User: The target is a SnoaL-like domain-containing protein from Leptospira.

Target sequence: MNAQSIRKKVNRLNEMILAGNVIEAFQEFYHPAVVMQENTQNPTVGFEENLAREKDFVAKVKWNLEKVLGTIVDEENNRSIVEWELDYVHKEWGHIKATQASVQTWKDGKIFHERFYYTVK

Starting minibinder: SELLRELEDAARRGDEAAVAAFVRRHAGEEAPELIEKFRKIFRSGGIGAPRVIPLLELAREVVRRLE

Where does the binder sit?

Model: Its loop at residues 44–50 and the following helix 4 lie against the target's F57, Y88, W93, I96, Y118 and V120, with polar contacts to target E38 and R53. Binder helix 1 meets the target loop at T40 and Q41. All structures and changes in binding here are computed, with no measurement to confirm them.

User: The first trial is G14Q, at a binder loop glycine that grazes target Q41 and N42. Does it lose or gain affinity?

Model: It is predicted to lose a great deal, and no reliable pose emerges. Those faint contacts don't explain the loss, but glycine may permit a backbone turn that glutamine strains.

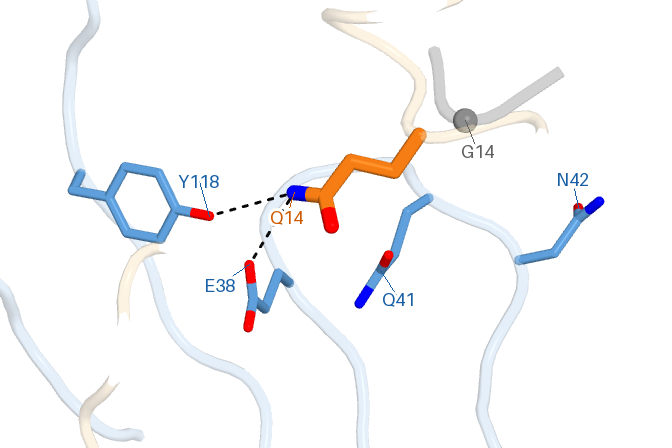
G14Q near target E38, Q41, N42 and Y118, with the old side chain gray, the new one orange and target residues blue. In every panel, a dashed line is a polar contact in that particular model; only those that persist from model to model count as bonds in the text.

User: Binder L55, in helix 4, only brushes target Q41. Does L55I outperform the running best?

Model: No, they are predicted to perform alike, so leucine stays. Isoleucine also just brushes that glutamine, though some hydrogen bonds shift elsewhere. Exchanging similar side chains at the interface's edge probably matters little.

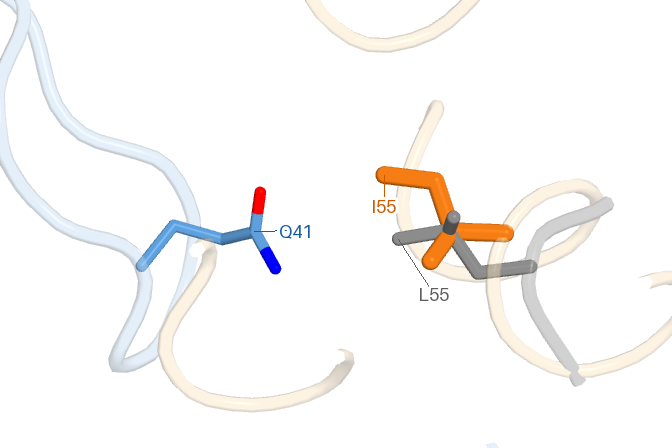
L55I beside target Q41.

User: The backbone of binder loop residue G45 hydrogen-bonds to target R53 and D56. Does G45A hold on more tightly?

Model: Seemingly not; its predicted grip loosens. Alanine rests against target R53 and makes a backbone hydrogen bond with target E54, but binder F42 and S44 lose their bonds to that arginine. Even a methyl group may displace this loop.

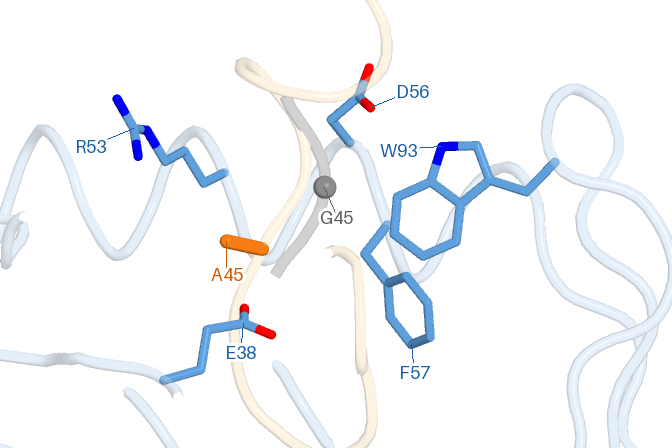
G45A among target R53, D56, F57 and W93.

User: Binder A11, in helix 1, makes a backbone hydrogen bond to target Q41. Should A11L count as a gain-of-binding mutation?

Model: No, it is predicted to be neutral and is not kept. Leucine makes the same bond, and binder P54 picks up contact with target I96. Because position 11 interacts through its backbone, a larger side chain probably adds little.

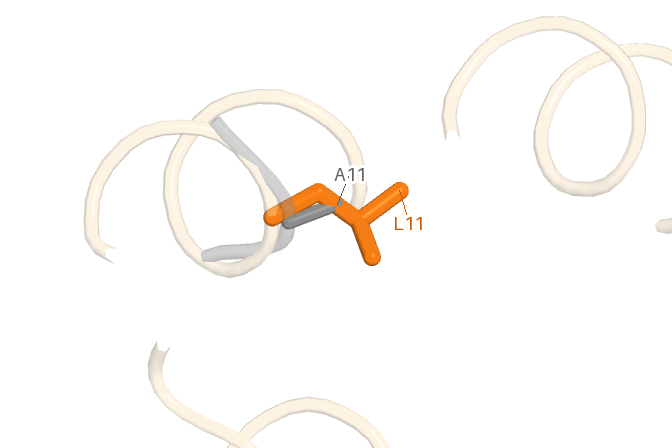
A11L, with no target residue close enough to be drawn.

User: Binder loop residue I47 nestles against target M36 and F116. What does I47Y do to affinity?

Model: It lowers the predicted affinity. Tyrosine keeps target F116 and reaches target I17, Y30, E54 and E114, but leaves M36, while binder G45 loses its bond to target R53. Accommodating a bulky ring and its hydroxyl may cost more than the added contacts return.

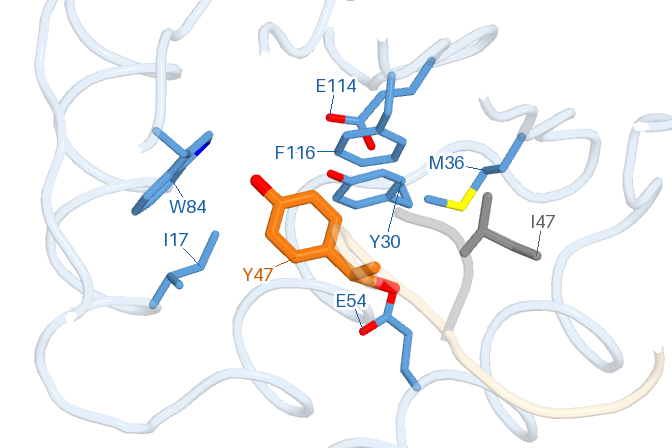
I47Y near target I17, Y30, M36, E54 and F116, with the old binder laid onto the new pose.

User: Next come R12M, G14A and L56E. Binder R12, in helix 1, hydrogen-bonds to target T40, Q41 and V120; G14 skims target Q41 and N42; and L56, in helix 4, leans on target V120. Is affinity lost or gained?

Model: A large loss is predicted, with no dependable pose. Glutamate puts a charge beside a hydrophobic valine, methionine lacks arginine's hydrogen-bond donors, and alanine may strain the turn. Any of these could contribute.

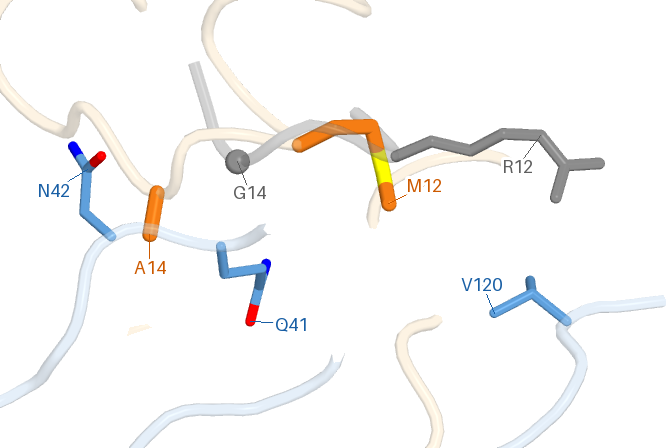
R12M and G14A near target Q41, N42 and V120.

User: Binder loop residue A49 touches target F57 and W93. In helix 4, R51 forms a salt bridge with target E38, and V52 contacts target Q41, Y118 and V120. Does A49V with R51N and V52L outperform the running best?

Model: No, it is predicted to underperform badly, and its placement is uncertain. Larger side chains at 49 and 52 may crowd the site, and asparagine cannot form the salt bridge, but these effects can't be separated.

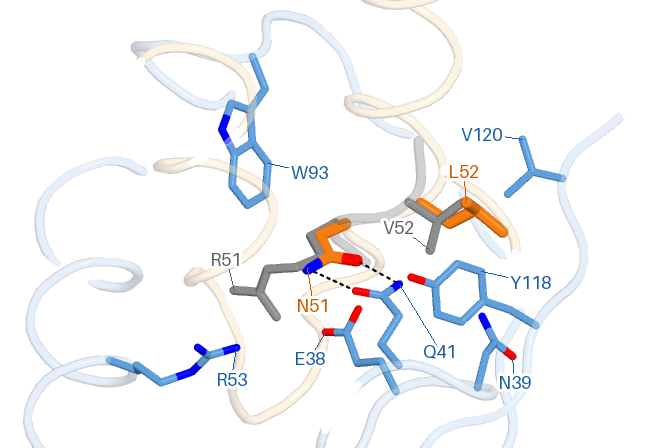
R51N and V52L near target E38, Q41, W93, Y118 and V120.

User: Binder R43, in helix 3, grazes target R53; loop residue G46 bonds to that arginine's backbone; and I53, in helix 4, lies against target I96 and V120. Does a variant with R43H, G46L and I53V hold on more tightly?

Model: Seemingly not; its modelled grip loosens sharply, leaving no clear binding mode. Leucine may not fit where glycine approaches the target so closely, and valine offers less hydrophobic surface, though no mutation is isolated.

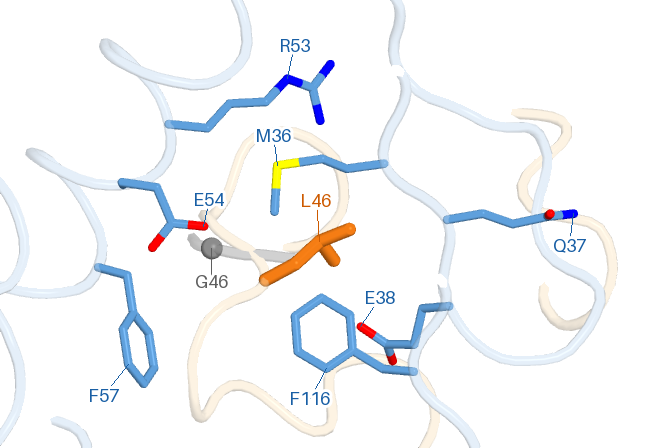
G46L among target M36, E38, R53, E54 and F57.

User: Consider R43V, G45M and L56V. Binder R43 lightly touches target R53, G45 bonds to target R53 and D56, and L56 meets target V120. Is this a gain-of-binding variant?

Model: No, predicted binding falls steeply, and the binder cannot be placed with confidence. Since alanine alone is unfavorable at 45, methionine is a plausible cause, but the trial doesn't show what each mutation does.

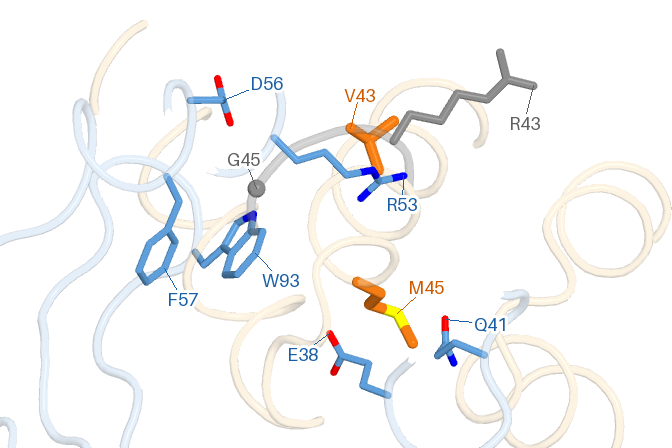
G45M and R43V near target R53, D56, F57 and W93, with the variant laid onto the earlier design's pose.

User: Binder A49 sits against target F57 and W93, and its backbone bonds to target Y88. What does A49G do to affinity?

Model: It lowers the computed affinity. Glycine only skims those residues, and binder G45 and G46 lose their bonds to target R53. Alanine's methyl probably fills a small space by the aromatic rings and steadies the loop.

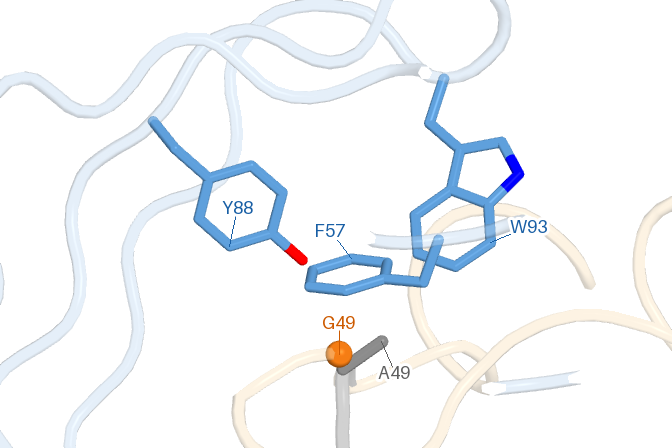
A49G beside target F57, Y88 and W93.

User: Binder R12 bonds to target T40, Q41 and V120; R43 brushes target R53; and P54, in helix 4, rests on target W93. Do R12A, R43L and P54L together lose or gain affinity?

Model: They are expected to lose it heavily. Alanine keeps none of position 12's hydrogen bonds, and leucine at 43 remains peripheral. Binder L54 still meets target W93, but binder I41 no longer does. The missing bonds or the loss of proline's rigidity could be responsible.

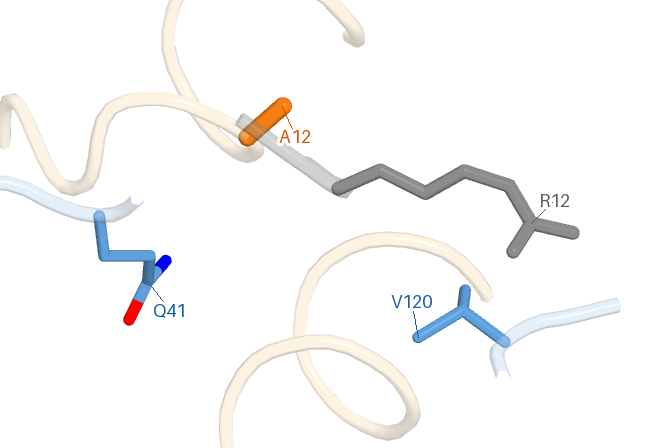
R12A near target Q41 and V120.

User: Binder R51 pairs with target E38 and touches target W93, while lying near the positive charge of target R53. Does R51S outperform the running best?

Model: Yes, it is predicted to bind better and becomes the running best. Serine hydrogen-bonds to target E38, keeps W93 and adds a backbone bond to target Y118. Elsewhere, binder S44 gains contact with target D56, while binder R12 loses some hydrogen bonds. Relief of the charge repulsion may outweigh the lost salt bridge.

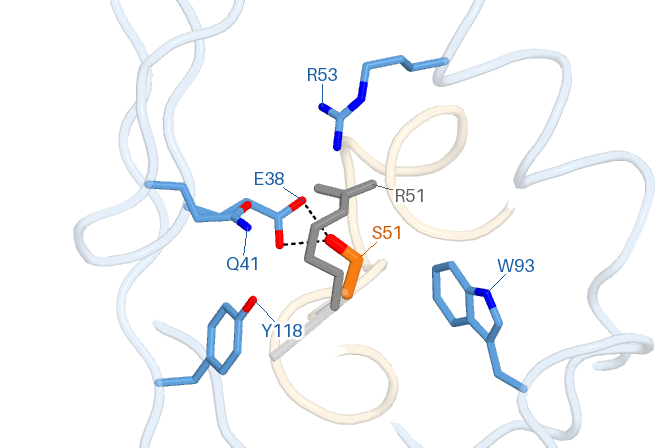
R51S among target E38, R53, W93 and Y118.

User: In that design, binder R13, in helix 1, shares a backbone bond with target N42; loop residue G48 skims target F57, W63, L86, Y88 and Q100; and L55 grazes target Q41. Do R13T, G48I and L55N tighten its hold?

Model: Seemingly not; the predicted hold is far weaker, without a trustworthy pose. With so many neighbors, position 48 may have no room for isoleucine, although the other mutations could contribute.

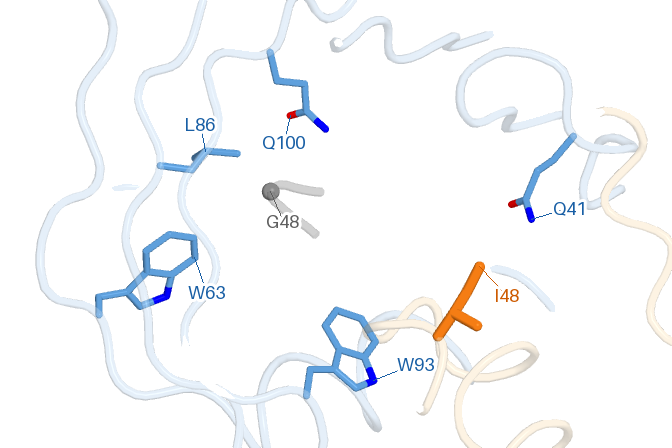
G48I near target W63, L86, W93 and Q100, with the variant laid onto the earlier design's pose.

User: Binder L56 contacts target V120. Should L56V by itself be considered a gain-of-binding mutation?

Model: Yes, it gains predicted binding and joins R51S in the running best. Valine still touches target V120, which binder R12 now contacts and hydrogen-bonds to, and binder K40 forms a salt bridge with target E92. The shorter side chain may let its neighbors settle closer. This also suggests that L56V is not behind the earlier loss with R43V and G45M.

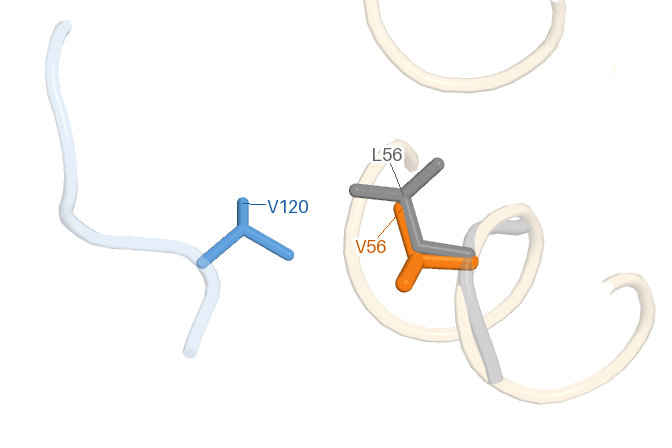
L56V beside target V120.

User: Binder R13 now brushes target T40, Q41 and N42; R43 grazes target R53 and D56; and I53 presses against target I96, Y118 and V120. What do R13W, R43E and I53W do to affinity?

Model: They greatly lower it in the prediction, and the pose is unresolved. Tryptophan may overfill position 53, or glutamate may repel target D56, but neither is tested alone.

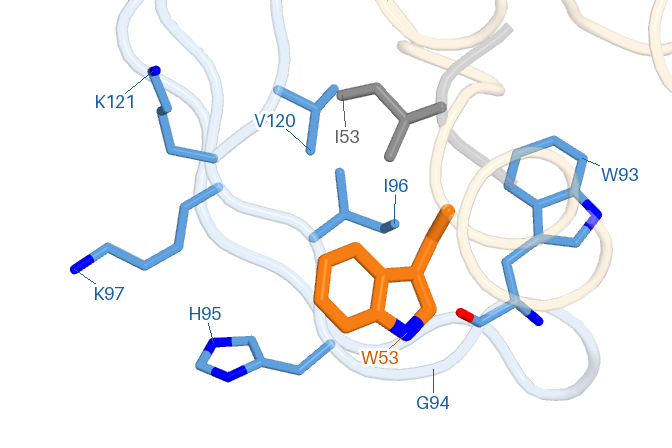
I53W near target W93, I96, K97 and V120.

User: Binder A49 contacts target F57, Y88 and W93; loop residue P50 lies against target L86, A98 and Y118; and S51 touches target W93 and bonds to Y118. Is affinity lost or gained with A49S, P50N and S51R?

Model: A gain is predicted, making this the running best. Binder S49 keeps target F57 and hydrogen-bonds to target E38 and Q100. Binder N50 bonds to target Y88 through both backbone and side chain, and touches target I96 and Y118. Binder R51 restores the salt bridge with target E38, though it is again near target R53. The new polar network may favor arginine in this setting, or simply outweigh its cost; the credit belongs to the combination.

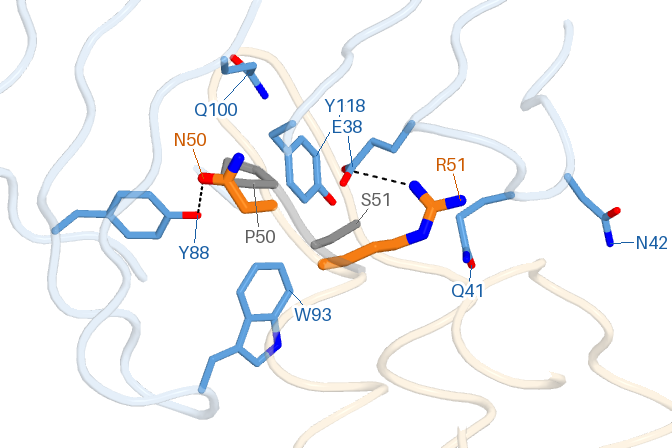
P50N and S51R among target E38, Y88, W93, Q100 and Y118.

User: Binder G14 skims target T40, Q41 and N42; loop residue S44 bonds to target R53 and touches W93; and N50 engages target Y88, I96 and Y118. Does G14Y with S44V and N50W outperform the running best?

Model: No, its computed binding is far worse, with no convincing pose. Tryptophan may crowd position 50 and disrupt the bonds to target Y88, and replacing binder G14 may again strain the turn. Their separate effects are unknown.

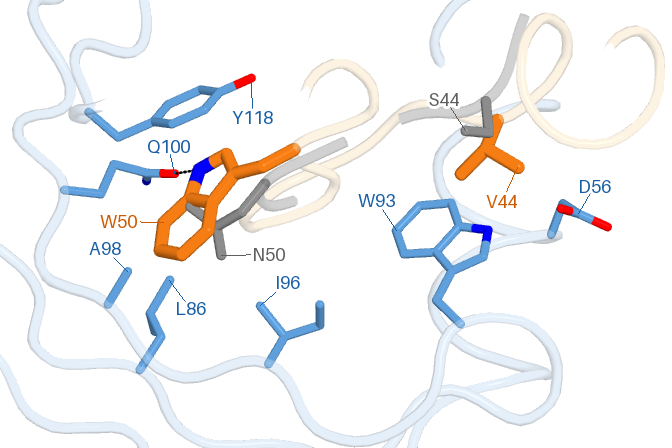
N50W and S44V near target D56, W93, I96 and Y118.

User: Which design is best overall?

Model: The one carrying A49S, P50N and L56V, with position 51 back to arginine. It is predicted to bind far better than the start.

Final sequence: SELLRELEDAARRGDEAAVAAFVRRHAGEEAPELIEKFRKIFRSGGIGSNRVIPLVELAREVVRRLE

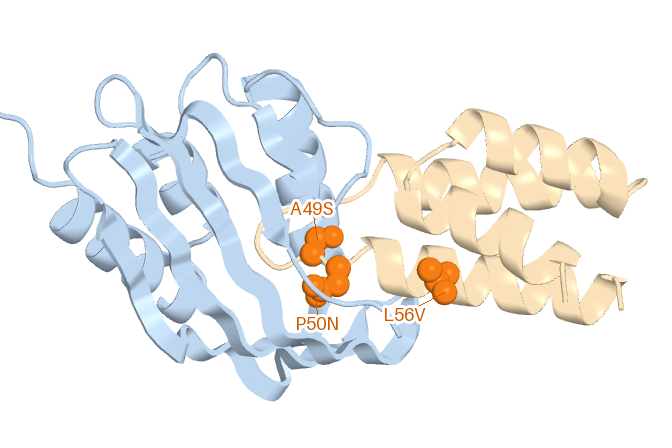
The final complex, with the target pale blue, the binder pale orange and side chains that differ from the start as orange spheres.

User: What does this target want from a binder?

Model: The predictions favor a compact loop that combines close packing with hydrogen bonds. Isoleucine suits binder position 47 better than tyrosine. Position 49 prefers a small side chain to none, and serine there works with N50 and R51 to engage target E38, Y88 and Q100. With binder A49 and P50, serine is preferred at 51, so these positions are best judged together.

In helix 4, the favored design places modest hydrophobic residues, V52, I53, P54 and V56, over target W93, I96, Y118 and V120, with valine preferred to leucine at 56. Binder R12 and K40 add polar contacts, while A11L and L55I make little predicted difference.

The predictions argue against replacing binder G14 or G45. They also caution against bulk at binder positions 46, 48, 50 and 53, a charge at 56, or losing R12, though that evidence comes only from combined mutations.